# Editing a nanobody against a Gcp-like domain

A phenylalanine on one of the target's helices sits amid a cluster of binder side chains, with loops and strands forming the rest of the site. The target is a Gcp-like domain-containing protein from an Ignavibacteria bacterium, possibly just one domain of it, and the binder is a 122-residue nanobody. Every structure and binding effect described here is computed, not measured.

Target sequence: MDDIFPILALETSDELCSVAVLLSENSFSEINVKGKHIHSEKLIPMIEDILKTNNLQVSQIKSIAVSEGPGSFTGLRIGMAAVKGIVVSTNIPVMPVPTFSAVAFKISTFMLNGQNFVIAKKASRDEVYFARYLFSENKLKDVVPLCLIKISEISSKVEKNDLVFSNIIHQSNSEDITPSALDIGRWAYKFGKDLVTSNYDLLEPKYFKEFKVRSIA

Starting nanobody: QVQLVESGGGSAQPGGSLRLSCAVSGSISKFLLVGWFRQAPGKQRELVARILSSTDEPNYADSVKGRFTISRDNGWNTVYLQSNSLKPEDSAVYYCNVLARSSLSYPPSAYWGQGTQVTVSS

Modelled complex:
């Protein structure tokens, strides 16, 4: 099978501090801790704990998957710093993972052919990270690529038949989906090989600017 | 720990019916999506029917629409698939699956049963 296992996966884009080790597609473990300001204190000990639980030394990790966002700028920087600290002495290849893509992949397993769905996550006081997807022919397509929009624009961009996954839209057909390190690792296994990098200085959280959504819909 | 156990599979003649059940046990704080999937030999697993828990709205793949009905009991302890007018192409292993939070502190996860075989004679 693939030489990228074991994968060490990190997700720090949200209040959840999440680490996972994937030994294969179906063999894994995960540690989650929720709370504000815990990423800087807990991330490294959590990495040590999960490696110990799996009887692994860091030198035995074949690849690292790390969430690149969007999300908490501080949390993402802490995750990236932890990765940079590991790779400085080990040269383990890194797969930066688009956070929304990983979450959308998890959701897609429950989509019927032709189903559209939205992921919308609060970015700031008046802004939202927004993406709209189509599941068709067993594939996931971006209908509205990930962008930053104003909260006031949400209702005009959600279609009648969309399923909605959001922490900012509170209606009967919506539900929040928080990413986890396992989501990051699974996406990396499936799609991340083309994103592998050893150019560690370029590992940075993704920034998003205001963006013209109409050019894509 | 969340567990799903399917039952009700078996053999049927063309035009016959089977009622599949999925017993859901363990701690679940919130369901998001509940579905029935099937996989025939050499085929990819496909979604057959689902319920969006927030609206209790069922939806169906085109291949089973009008023949299959997904439902559940009041407590979401059992999910059903009433499979009528069965055809040989409905032969597959049927799985129930939920996207659910086992705790409000954790992300939603997908939980799968082990499957139940449905065989419709040709």
């Amino acid at each position: 099978m693939d030489d990228i296992f074991p994968i060490l996966a990190l997700e720090t884009s949200d209040e959840l501090c999440s680490v996972a080790v994937l030994l294969s597609e179906n063999s894994f473990s995960e540690i989650n801790v929720k709370g504000k300001h815990i990423h800087s204190e807990k991330l490294i000990p959590m990495i040590e704990d999960i490696l110990k639980t799996n009887n692994l030394q860091v030198s035995q990790i074949k690849s690292i998957a790390v969430s690149e966002g969007p999300g908490s700028f501080t949390g993402l920087r802490i995750g990236m710093a932890a990765v940079k600290g590991i790779v400085v002495s080990t040269n383990i290849p890194v797969m930066p993972v688009p956070t929304f893509s990983a979450v959308a992949f998890k959701i897609s397993t429950f989509m019927l052919n032709g189903q559209n769905f939205v992921i919308a996550k609060k970015a700031s006081r008046d802004e939202v990270y927004f993406a709209r997807y189509l599941f068709s022919e067993n594939k996931l397509k971006d209908v509205v690529p990930l962008c930053l929009i104003k909260i006031s624009e949400i209702s005009s961009k959600v279609e009648k038949n969309d399923l909605v996954f959001s922490n900012i839209i509170h209606q009967s057909n919506s539900e929040d989906i928080t990413p986890s390190a396992l989501d990051i690792g699974r996406w990396a296994y499936k799609f991340g090989k083309d994103l592998v990098t050893s150019n560690y200085d370029l590992l940075e959280p993704k920034y998003f600017k205001e963006f013209k959504v109409r050019s894509i819909a | 720990q969340v567990q799903l156990v399917e039952s009700g599979g078996g053999s049927a003649q063309p035009g016959g019916s089977l009622r599949l059940s999925c017993a859901v046990s363990g701690s679940i704080s919130k369901f998001l999506l509940v579905g029935w999937f099937r996989q025939a030999p050499g085929k990819q697993r496909e979604l057959v029917a689902r319920i969006l828990s927030s609206t209790d709205e069922p939806n169906y793949a085109d291949s089973v629409k009008g023949r299959f009905t997904i439902s559940r009991d009041n407590g979401w302890n059992t999910v059903y698939l009433q499979s009528n007018s069965l055809k040989p192409e409905d032969s597959a292993v049927y799985y129930c699956n939920v996207l659910a939070r086992s705790s409000l502190s954790y992300p939603p996860s997908a939980y799968w049963g082990q499957g139940t075989q449905v065989t419709v004679s040709s």

Numbering runs sequentially along each chain, without an antibody scheme. The phenylalanine is target F110, and binder L33, F37, L47, N97 and L99 surround it. Nearby, the target loop from S172 to S180 meets all three CDRs. Each design makes one edit to the parent, meaning the best design so far.

## 1. R101I

Binder R101, in CDR3, hydrogen-bonds to the backbone of target D176. With R101I, the binder should bind less avidly than the parent, according to the prediction. Isoleucine finds no stable contact, and binder Y106 loses its packing on target N32. The likely cost is the hydrogen bond, which a hydrocarbon side chain cannot make.

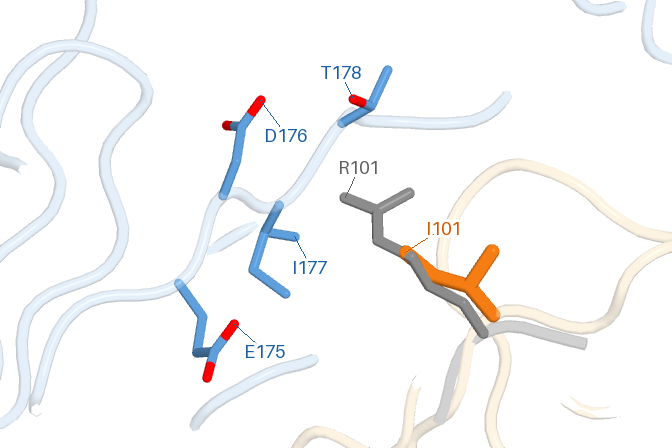
R101I near target E175, D176, I177 and T178, with the old side chain gray, the new one orange and target residues blue. Each close-up shows one of several predicted models, with close polar atoms joined by dashes; some don't hold up in repeat predictions, and the text doesn't count them.

## 2. L99R

Binder L99, also in CDR3, packs against target F110. L99R makes for a far worse predicted binder. The variant cannot be placed on the target with confidence, so its contacts are unknown. A long, charged side chain probably fits poorly where leucine supplies compact nonpolar packing.

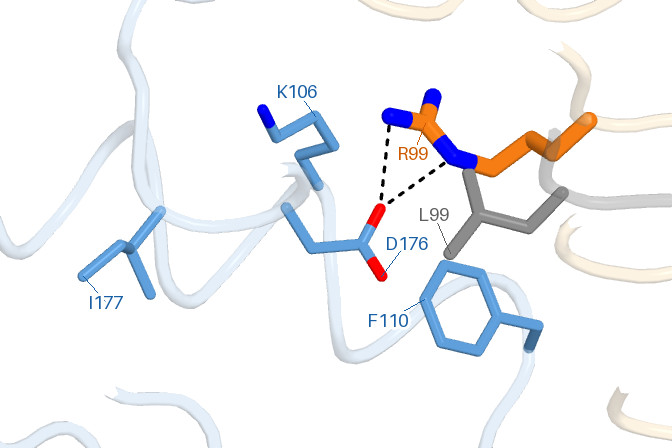
L99R with target K106, F110, D176 and I177.

## 3. T55R

In CDR2, binder T55 rests against target N173. If T55R is engineered in, the target is expected to find the binder an essentially unchanged partner, so the parent stays. Arginine keeps N173 and also reaches target S172. This spot seems to have room for a long side chain without rewarding it.

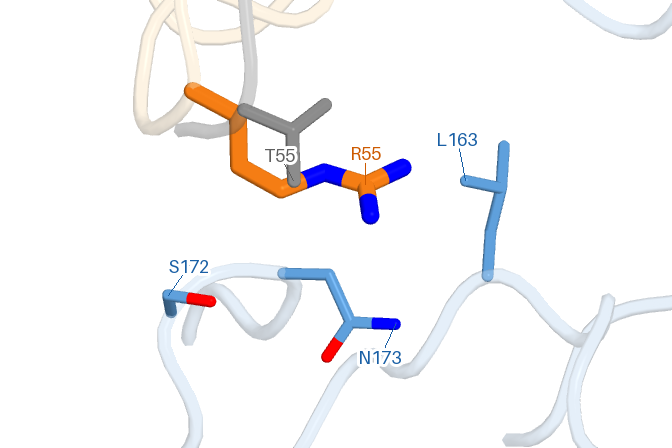
T55R beside target L163, S172 and N173.

## 4. P108V

Binder P108, in CDR3, packs on target I177 and hydrogen-bonds through its backbone to target K106. The binder bearing P108V is modelled to engage about as tightly as the parent, and the edit is not kept.

Valine preserves both interactions, suggesting that neither needs the proline ring. Binder L47, Y106 and P107 lose touch with target M111, N32 and T178, respectively, at no evident net cost.

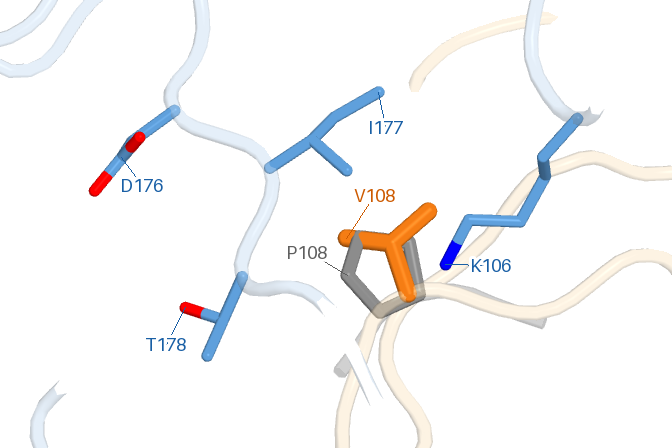
P108V among target K106, D176, I177 and T178.

## 5. L32I

Binder L32, in CDR1, lies against target E175 and I177. Compared with the parent, the binder carrying L32I shows a large gain in predicted affinity and becomes the new parent.

Isoleucine touches the same residues, so the contacts alone do not explain the gain. It has leucine's size but branches closer to the backbone, which may fit this loop better or steady CDR1.

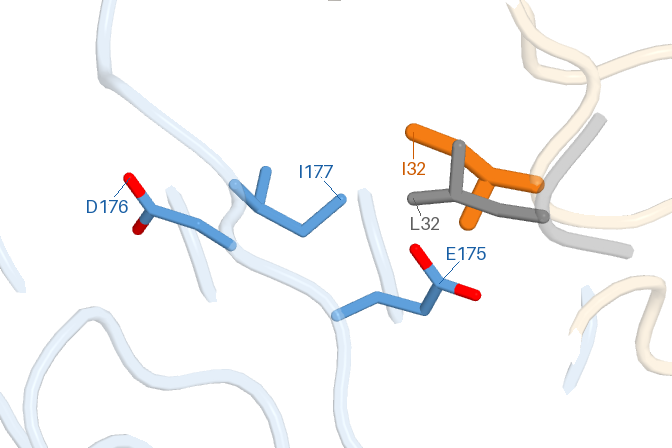
L32I next to target E175, D176 and I177.

## 6. I32A

Binder I32 packs on target E175 and I177. The I32A variant is dropped, with far weaker predicted binding. No reliable binding arrangement emerges for it. Alanine's lone methyl group is probably too short to supply the packing that leucine and isoleucine offer.

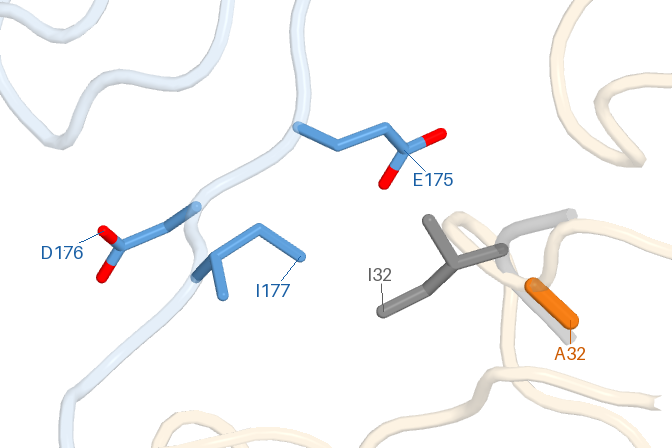
I32A laid onto the parent's pose, with target E175, D176 and I177.

## 7. L99Q

Binder L99 sits against the ring of target F110. With L99Q, the binder is expected to bind far less avidly than the parent. Its position on the target is uncertain. Glutamine is uncharged and close to leucine in size, so together with arginine it suggests that polar groups are unwelcome here.

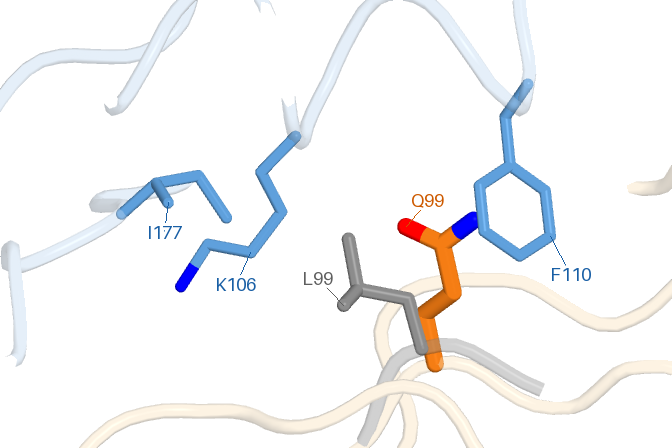
L99Q overlaid on the parent's pose, near target K106, F110 and I177.

## 8. R50K

Binder R50, in CDR2, hydrogen-bonds to target Q115 and to the backbone of target F110. R50K makes for a much worse binder in the prediction, and the complex is not confidently modelled. Lysine retains the positive charge, so the likely loss is arginine's longer reach and forked guanidinium group, which can donate hydrogen bonds in several directions.

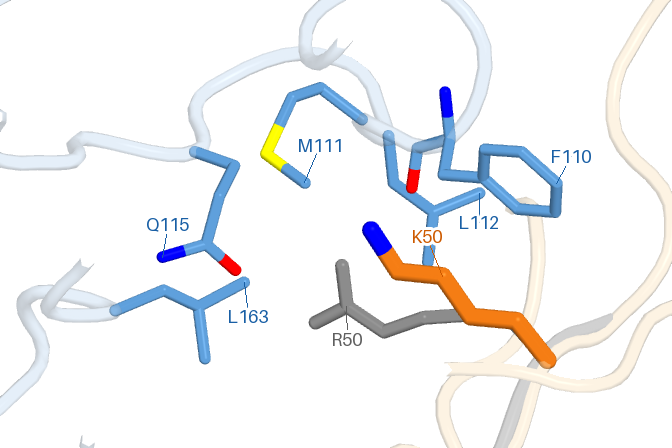
R50K placed on the parent's pose, with target F110, M111, L112, Q115 and L163.

## 9. S53Y

Binder S53, in CDR2, has no lasting contact with the target. If S53Y is introduced, the target is predicted to find the binder a looser partner. Tyrosine makes no lasting contact either, leaving the loss unexplained at the interface. Its bulk might disturb the neighboring loop residues that do touch the target.

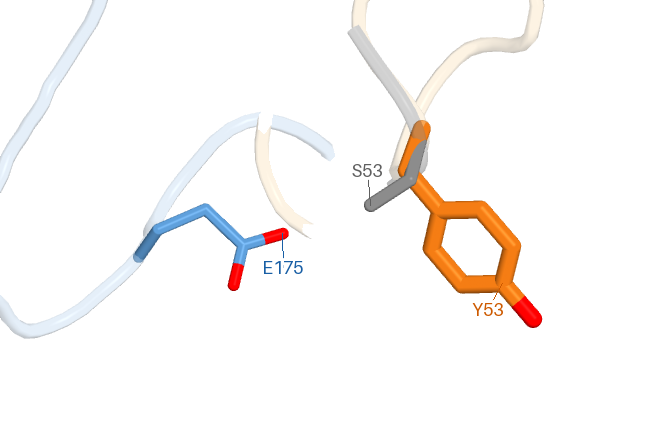
S53Y near target E175.

## 10. V98I

Binder V98, in CDR3, only grazes target F110. The binder bearing V98I is computed to engage about as tightly as the parent, which is retained. Isoleucine's contact is just as faint, so the added carbon apparently contributes little to the interface.

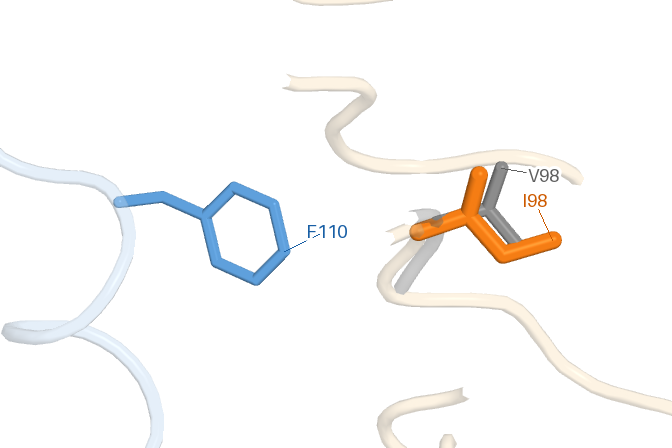
V98I with target F110.

## 11. V34P

Binder V34, in CDR1, is in marginal contact with target F110. Relative to the parent, the binder carrying V34P shows a large loss of predicted affinity.

Proline has no consistent target contact, and binder P107 comes away from target P179. Because proline restricts the backbone and lacks an amide hydrogen, it may distort the stretch that supports binder L33.

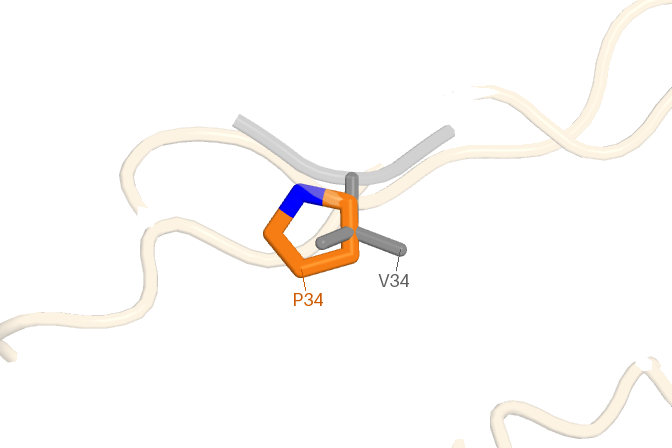
V34P, with no target residue close enough to be drawn.

## 12. G35D

Binder G35, in CDR1, lightly brushes target F110. The G35D variant is set aside, as it is predicted to bind far worse. The modelling settles on no dependable placement. Aspartate plausibly forces both bulk and charge into a tight, nonpolar space that suits glycine.

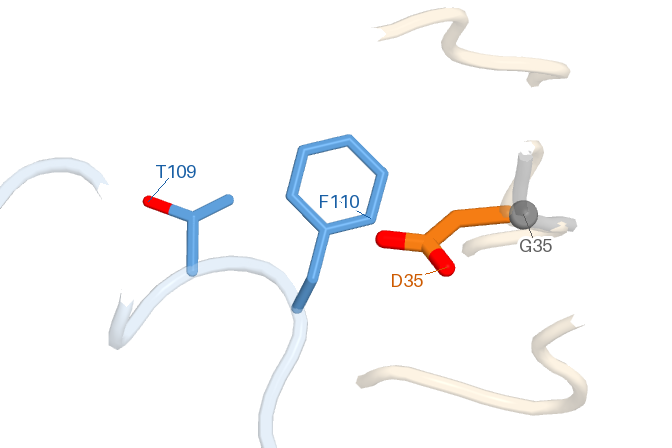
G35D superimposed on the parent's pose, beside target T109 and F110.

## 13. I32V

Binder I32 contacts target E175 and I177. With I32V, the binder should, by prediction, bind less avidly than the parent. Valine holds on to E175 but no longer reaches I177.

Valine branches as isoleucine does but is a carbon shorter, while leucine has the length without the same branching. With alanine's result, this suggests that both reach and shape matter.

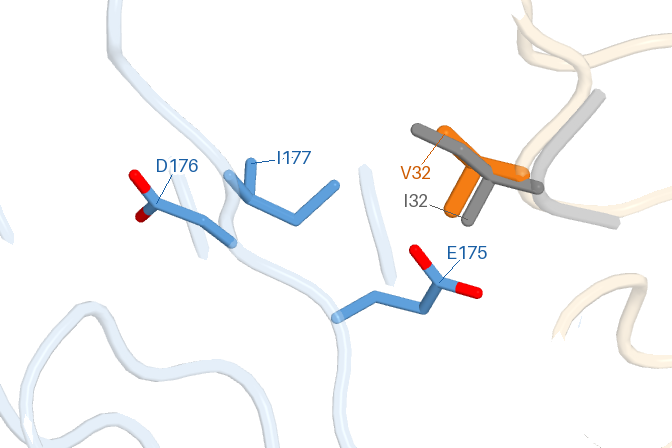
I32V alongside target E175, D176 and I177.

## 14. R101E

The side chain of binder R101 hydrogen-bonds to the target's D176 backbone. R101E makes for a worse predicted binder. Glutamate has no steady partner on the target. Binder S54 gains packing and a backbone hydrogen bond with target E175, while binder P107 loses target P179.

Like isoleucine, charged glutamate cannot donate a hydrogen bond from its side chain, a likely reason for both results. Repulsion from the acidic loop may also contribute here.

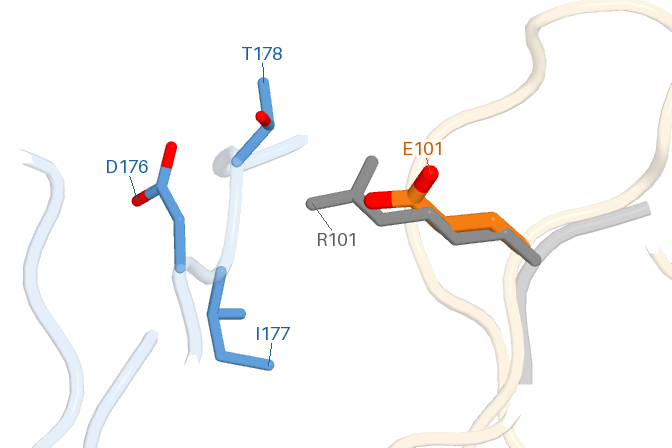
R101E near target D176, I177 and T178.

## 15. L99F

Binder L99 is part of the cluster around target F110. If L99F is built in, the target is expected to find the binder a far looser partner.

Phenylalanine packs on target K106, F110 and I177, and binder A110 now touches F110. However, binder I32, L33 and L47 lose target I177, F165 and F110, respectively. The larger ring seems to gain its contacts by displacing others, so this position appears to need leucine's size as well as its nonpolar character.

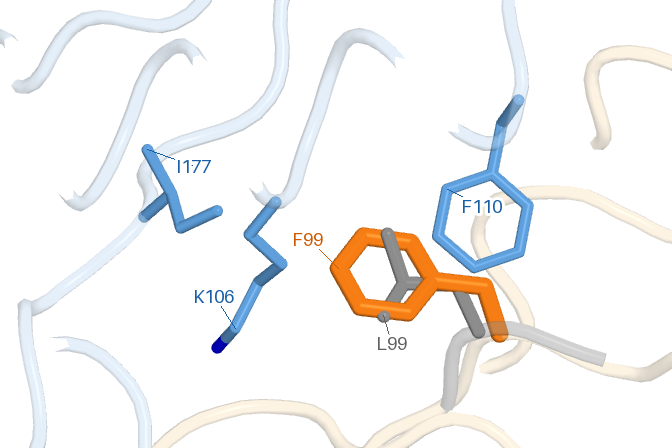
L99F with target K106, F110 and I177.

## 16. A110L

Binder A110, in CDR3, has no persistent target contact in the parent. The binder bearing A110L is predicted to engage more tightly than the parent, and the edit is kept.

Leucine packs on target K106, T109 and F110. It probably fills space along the helix that alanine leaves empty, extending the nonpolar cluster.

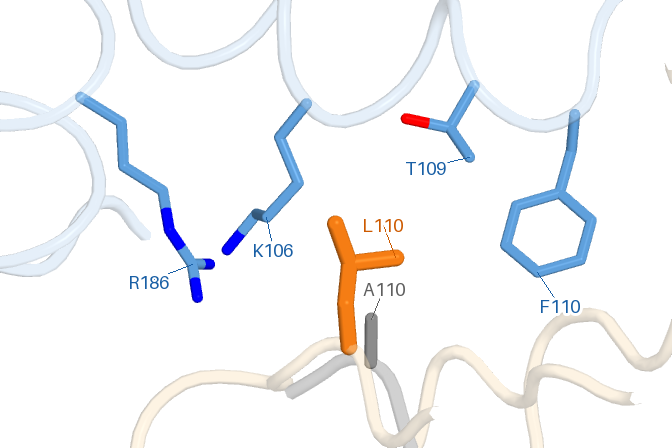
A110L with target K106, T109, F110 and R186.

## The resulting nanobody

The best design overall is L32I+A110L. It is predicted to bind far better than the starting nanobody, and its interface is modelled with confidence.

Final sequence: QVQLVESGGGSAQPGGSLRLSCAVSGSISKFILVGWFRQAPGKQRELVARILSSTDEPNYADSVKGRFTISRDNGWNTVYLQSNSLKPEDSAVYYCNVLARSSLSYPPSLYWGQGTQVTVSS

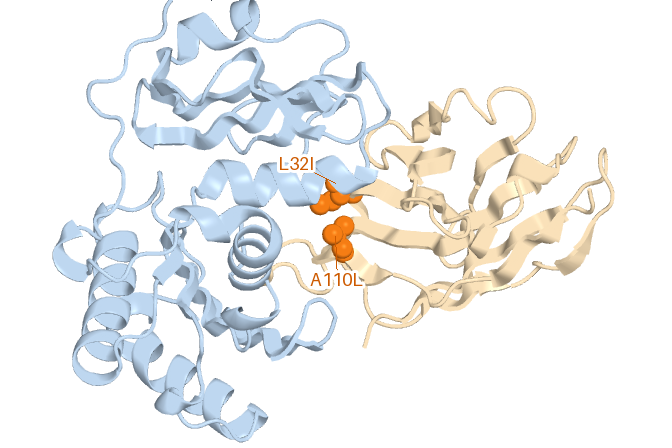
The whole final complex, with the target pale blue, the binder pale orange and the side chains changed by L32I+A110L as orange spheres.

## What this target wants

The predictions favor closely fitted nonpolar packing around target F110. Leucine suits binder position 99, and leucine at binder position 110 extends the packing along target K106 and T109. Binder L33, F37, L47 and N97 complete the cluster, although their importance is untested. Against target E175 and I177, binder position 32 does best with isoleucine.

Among the polar contacts, the predictions favor arginine at binder positions 50 and 101, where it can donate hydrogen bonds to the target backbone. The binder's K30 salt bridge to target E175 and Q44 hydrogen bond to target N138 are present in both the starting and final models, but are also untested. Binder positions 55, 98 and 108 tolerate the edits tried without benefiting.

The predictions argue against polar or oversized side chains at binder position 99, shorter ones at 32, proline at 34, aspartate at 35, lysine at 50 and tyrosine at 53. They favor filling vacant space beside the target's phenylalanine while leaving the existing packing in place.